A histidine on a loop was the most distinctive residue of this site, sitting beside a broad lining of aromatic and aliphatic side chains. It belonged to the target, a group 1 truncated hemoglobin from Pigmentibacter.

Target sequence: MSNTLYSKYGGFDAIQQVVSLFYKKVLASDNLYRFFENTDMTRLIEHQTQFFSTALGGPQGYDVKKIKAAHQNLKINEADFSEVVKLLKETLEEVKIEGNDINSILTAIGGFKNDIVTA

The starting design was a three-helix minibinder of 68 residues: PESFFDAFLELAKKSGNPVVRFVLMLLSYPLFFMSYNALKQEGDEEEAEELEEEFEEFEEEFIEIVNQ

All structures and effects on binding were computed, and none was measured. Each trial added substitutions to the baseline, the best design up to that point.

## Trial 1: Ser3, Val19 and Leu39

Ser3→Ala, Val19→Ala and Leu39→Arg were expected to leave the complex about as strong as before. On binder helix 2, Ala19 kept the target's Asp101 but lost Leu5, Ser104 and Ile105, while Arg39 let go of target Lys75. The pose shifted and new contacts formed, including binder Ala3 against target Asp115, perhaps offsetting the losses. The starting design remained the baseline.

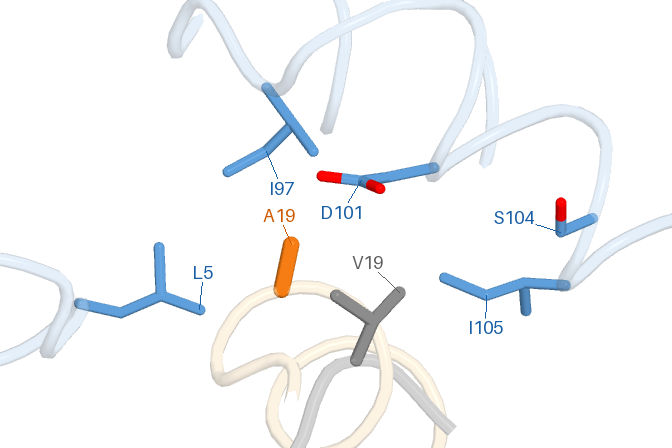
Val19→Ala, with the old side chain gray, the new one orange, and target residues including Leu5, Asp101 and Ile105 blue. The close-ups each come from a single predicted structure, whose polar contacts are dashed; the discussion ignores those that don't recur across predictions.

## Trial 2: Met34 and Glu47

The variant with Met34→Phe and Glu47→Asp had lower predicted affinity than the baseline and could not be placed reliably. Binder Met34 had nestled among the target's Leu32, Phe35, Phe36 and Val84, where a rigid ring may fit poorly. Binder Glu47 had made a backbone hydrogen bond to target Gln72, so either substitution could be responsible.

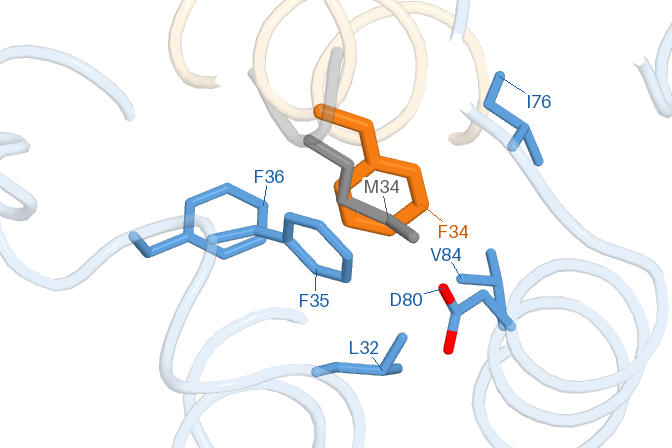
Met34→Phe beside target Leu32, Phe35, Phe36 and Val84.

## Trial 3: Met25, Glu57 and Asn67

As a result of Met25→Tyr, Glu57→Asn and Asn67→Gly, predicted affinity decreased, and the pose became uncertain. Binder Met25 had rested against the target's Phe51, Phe52, Ala55 and Leu56, whereas the other two positions only grazed the target. Tyrosine may have crowded that patch, though glycine could also have loosened binder helix 3.

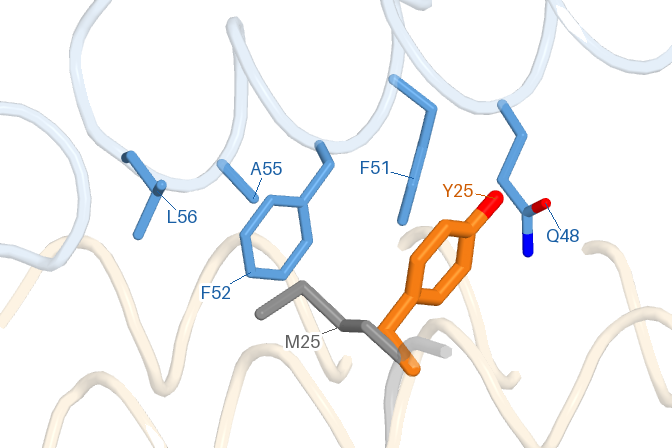
Met25→Tyr beside target Gln48, Phe51, Phe52 and Ala55.

## Trial 4: Leu31 and Glu53

For the Leu31→Ala and Glu53→Asp variant, computed binding strength shrank, and no dependable pose emerged. Binder Leu31 had reached from helix 2 into the target's Ile76, Phe81 and Ile116, while binder Glu53 was peripheral. Alanine probably left that hydrophobic pocket underfilled.

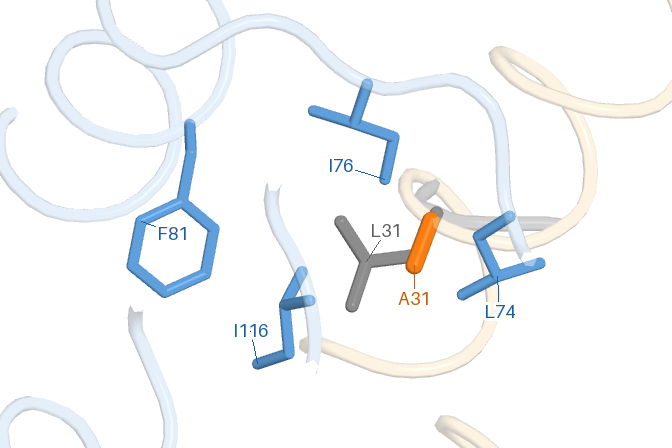
Leu31→Ala among target Leu74, Ile76, Phe81 and Ile116.

## Trial 5: Ala7 and Tyr29

The binder with Ala7→Lys and Tyr29→Asp was predicted to match the baseline, which stayed in place. Binder Lys7 kept contact with target Asp115. Binder Asp29 gave up the ring's contacts with target Leu44 and Phe51 but hydrogen-bonded to His47, so polar bonding may have compensated for lost packing.

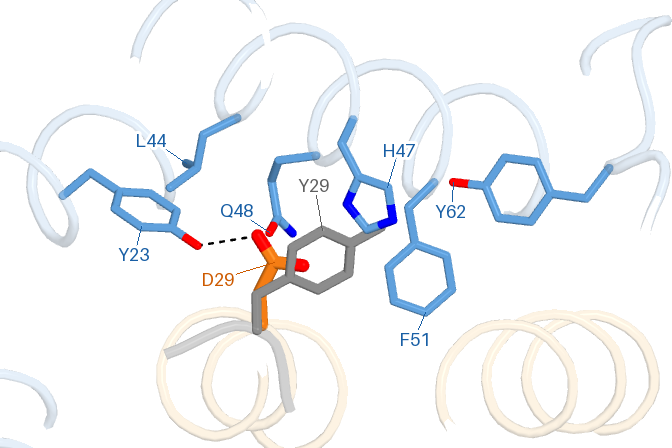
Tyr29→Asp near target Leu44, His47, Gln48 and Phe51.

## Trial 6: Asp6, Phe33 and Glu61

Asp6→Glu, Phe33→Val and Glu61→Lys registered as a predicted affinity gain. On binder helix 2, Val33 kept the target's hydrophobic Phe36 and Leu44 while losing Thr39. Binder Glu6 lost a hydrogen bond to target His71, and Lys61 only brushed target Val64. A smaller side chain may suit position 33, but the contacts offered no clear explanation. All three substitutions were carried forward.

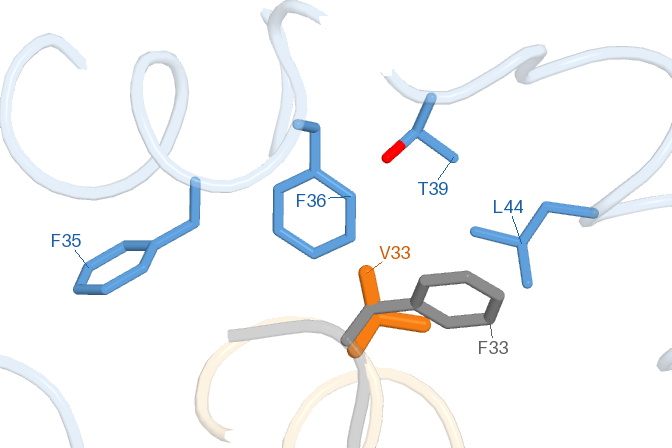
Phe33→Val beside target Phe35, Phe36, Thr39 and Leu44.

## Trial 7: Leu31 and Glu57

Leu31→Trp and Glu57→Gly were expected to weaken the complex, and the binder's placement was unresolved. Tryptophan may have been too large for the pocket formed by target Leu74, Ile76 and Phe81. Glycine, a poor helix former, also removed a side chain that had hydrogen-bonded to the backbone of target Lys68.

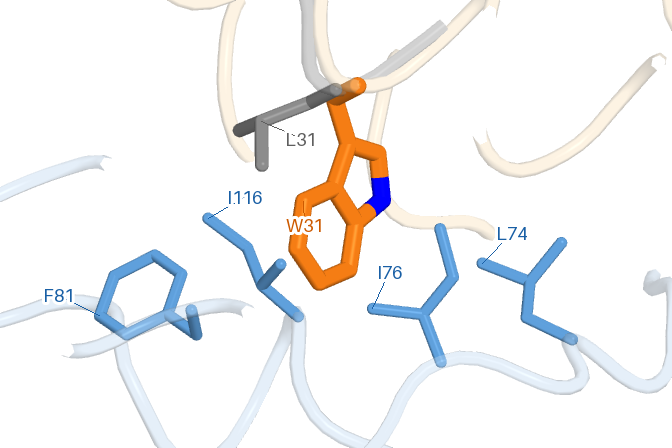
Leu31→Trp among target Leu74, Ile76, Phe81 and Ile116.

## Trial 8: Ser3, Val19 and Phe62

With Ser3→Pro, Val19→Ile and Phe62→Met, modelled affinity was lower than the baseline's. Binder Ile19 traded the target's Asp101 and Ile105 for Leu5, Pro3 met target Gln72, and Met62 stayed against target Phe51. Binder Ser35 also lost its hydrogen bond to the backbone of target Lys75. No single cause stood out.

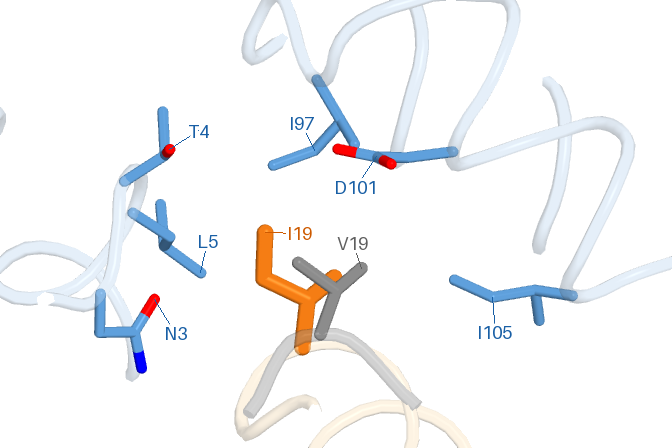
Val19→Ile near target Leu5, Ile97, Asp101 and Ile105.

## Trial 9: Leu39 and Glu60

After Leu39→Glu and Glu60→Ile, predicted affinity held. Binder Glu39 formed a salt bridge with target Lys75, and Ile60 on helix 3 added target Val64 to its contact with target Tyr62. The pairings were chemically sensible, but such contacts may be worth little if they remain exposed to water. Neither substitution was kept.

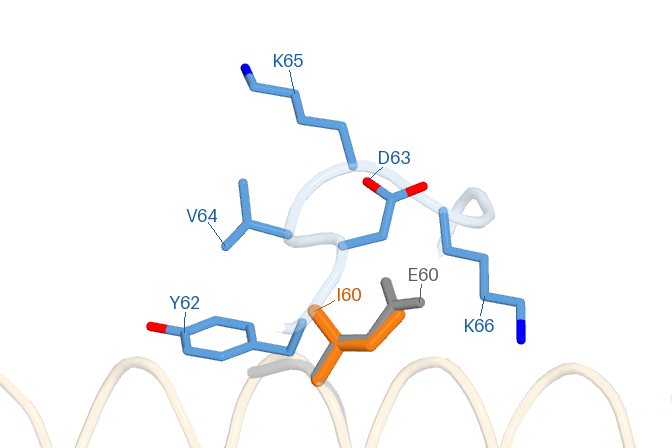
Glu60→Ile beside target Tyr62, Val64 and Lys66.

## Trial 10: Met25 and Leu31

For the Met25→Tyr and Leu31→Phe variant, predicted binding strength fell. Binder Phe31 gained target Val84 and Ile116 but lost Leu74, while binder Tyr25 lost target Ala55. Backbone hydrogen bonds from binder positions 25 and 26 to target Gln48 also disappeared, suggesting that the added bulk disturbed the seating of helix 2.

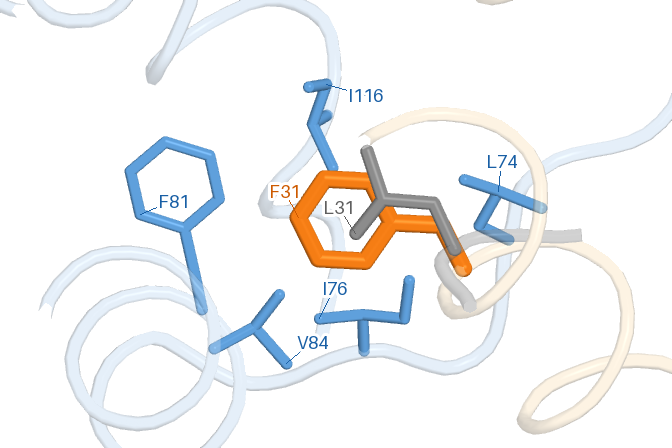
Leu31→Phe among target Leu74, Ile76, Phe81, Val84 and Ile116.

## Trial 11: Pro30 and Asp44

The binder with Pro30→Ala and Asp44→Lys was predicted to outbind the baseline, and replaced it. Binder Ala30 touched target Phe22 and Tyr23 just as proline had, while Lys44, in a binder loop, brought a like charge near target Lys75. That pairing looked unhelpful, so relieving helix 2 of a proline seemed the likelier benefit, although it was not tested alone.

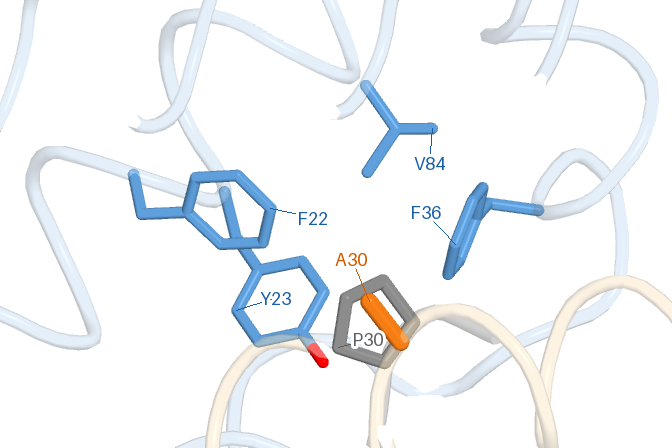
Pro30→Ala near target Phe22, Tyr23, Phe36 and Val84.

## Trial 12: Leu11, Met25 and Glu57

Leu11→Glu, Met25→Ala and Glu57→Phe brought a computed gain in affinity. On binder helix 3, Phe57 settled against target Ile67 and Ala69, on a loop that glutamate had only skimmed. Binder Ala25 kept target Phe52 but lost Phe51, and binder Glu11 kept target Phe112. New hydrophobic contact and less bulk on helix 2 may both have helped. All three joined the baseline.

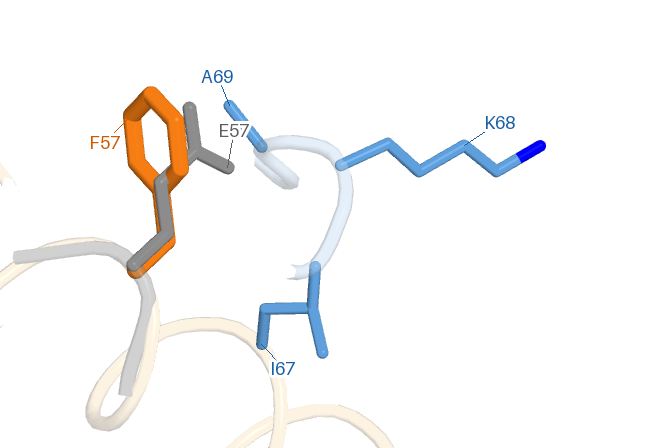
Glu57→Phe beside target Ile67, Lys68 and Ala69.

## Trial 13: Val19 and Glu64

Val19→Ile and Glu64→Lys were expected to leave binding essentially unchanged, and were not retained. Binder Ile19 added target Leu5 to its contacts with Tyr9 and Asp101, while binder position 64 stayed clear of the interface. Losses elsewhere, including binder Phe57's contact with target Ala69, may have cancelled any benefit.

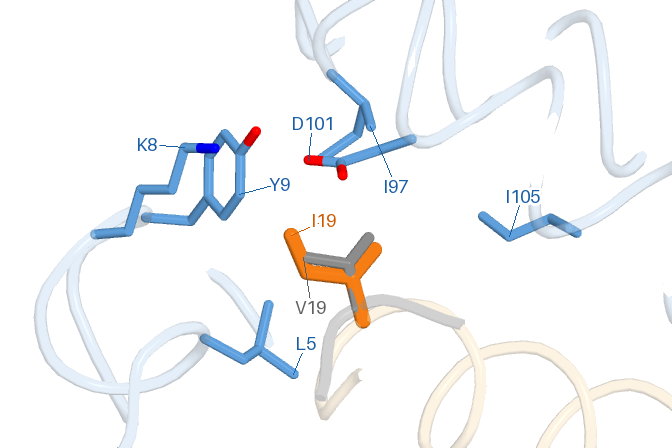
Val19→Ile near target Leu5, Tyr9 and Asp101.

## Trial 14: Val23 and Phe62

The variant with Val23→Ala and Phe62→Tyr had higher predicted affinity and became the baseline. Binder Ala23 kept target Ile105 but lost Leu88 and Leu92, while binder Leu27, a turn along the helix, gained target Val85. The binder's new Tyr62 preserved the ring's contacts with target Phe51 and Ala55. Trimming position 23 may have let helix 2 sit more comfortably, though tyrosine could also have contributed.

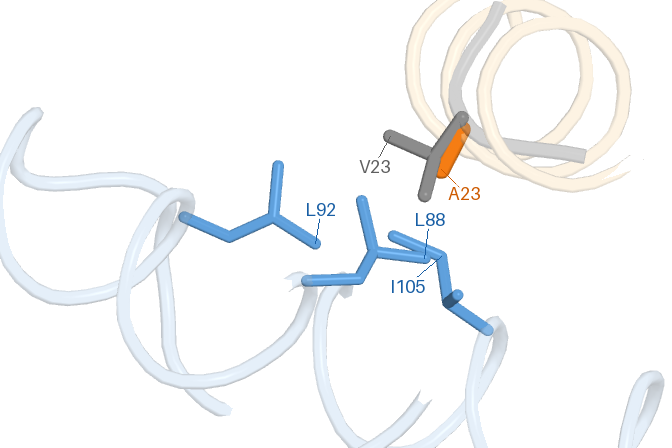
Val23→Ala beside target Leu88, Leu92 and Ile105.

## Trial 15: Glu42 and Lys44

With Glu42→Ser and Lys44→Arg, modelled affinity held steady, so the baseline stood. Binder Ser42 gave up a salt bridge to target Lys75, and binder Arg44 kept a positive charge near that lysine. As in trial 9, charge pairing there seemed to matter little.

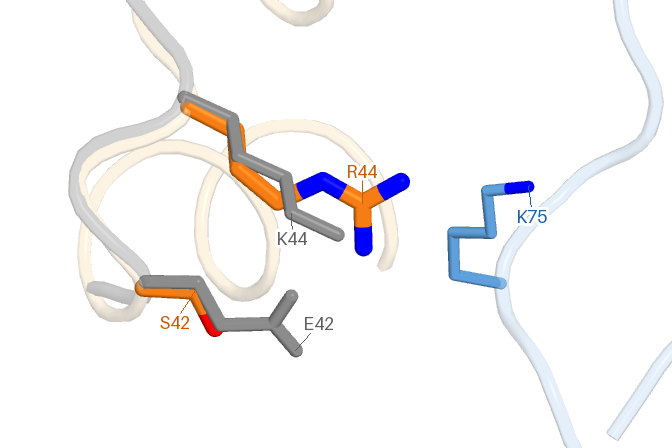
Lys44→Arg and Glu42→Ser near target Lys75.

## Trial 16: Pro1 and Glu46

For the Pro1→Ser and Glu46→Lys variant, predicted binding strength grew, and both were kept. The binder's first residue went from grazing target Asp115 to grazing His71, and binder position 46 made no lasting contact before or after. Binder Glu50 gained packing against target Gln72, but direct contacts did not explain the result.

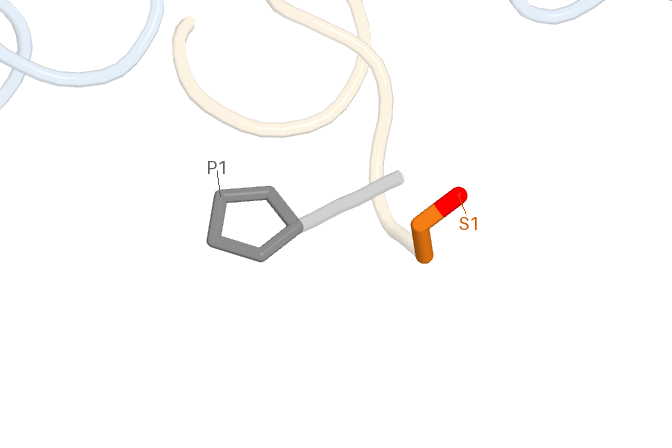
Pro1→Ser, with the old binder laid onto the new pose and no target residue close enough to draw.

## Trial 17: Asn17 and Leu31

The binder with Asn17→His and Leu31→Phe was predicted to underperform the baseline by a wide margin. His17, in a binder loop, preserved the hydrogen bond to target Asp101. Binder Phe31 lost target Leu74 and Ile116 while gaining Val84. Together with the earlier trials at position 31, this suggested a pocket better shaped for leucine than for a flat ring.

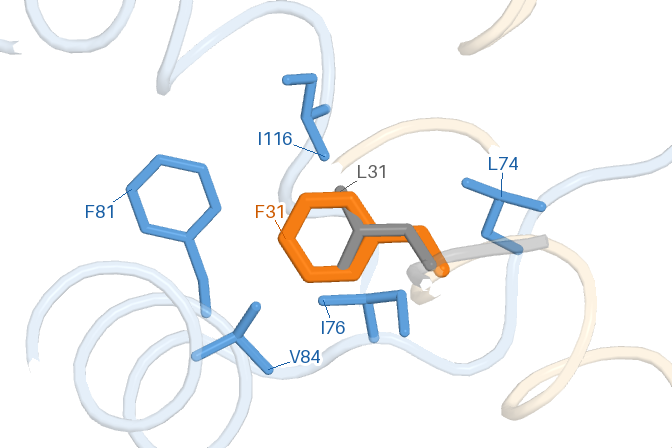
Leu31→Phe beside target Leu74, Ile76, Phe81, Val84 and Ile116.

## What this target wanted

The best design came from trial 16 and was predicted to bind far better than the start. It combined the substitutions from trials 6, 11, 12, 14 and 16.

Final sequence: SESFFEAFLEEAKKSGNPVVRFALALLSYALFVMSYNALKQEGKEKEAEELEEEFEFFEEKYIEIVNQ

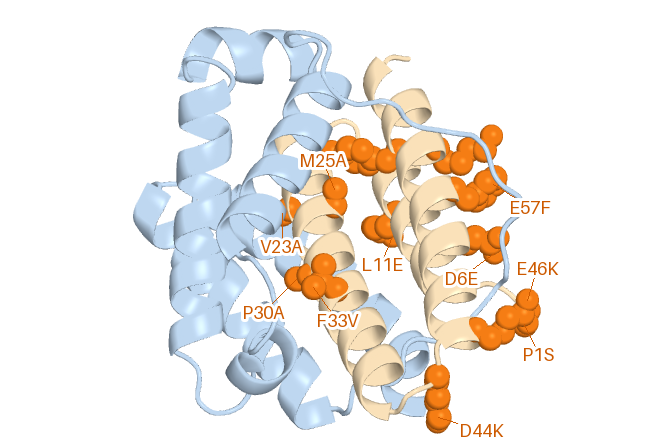
The final complex, with the target pale blue, the binder pale orange and side chains that differ from the start as orange spheres.

The predictions favored a hydrophobic but compact helix 2 as the core of the interface. Binder Leu31 filled the pocket of target Leu74, Ile76, Phe81 and Ile116, and binder Met34 lay against target Phe35 and Phe36. The binder's Phe22, Leu26 and Leu27 extended that nonpolar face. Around these anchors, the favored designs carried alanine at positions 23, 25 and 30 and valine at 33, although each arrived with other substitutions.

The flanking helices supplied aromatic rings: binder Phe4 against target Leu74 and Ile116, Phe8 against target Phe112, Phe57 against target Ile67, and binder Tyr62 against target Phe51. Polar side chains added hydrogen bonds, including binder Asn17 to target Asp101 and binder Glu50 to target Gln72.

Salt bridges to target Lys75 earned little predicted benefit. The predictions leaned against proline within helix 2, aromatic rings at binder positions 25 and 34, and, most consistently, exchanging Leu31 for either alanine or an aromatic residue.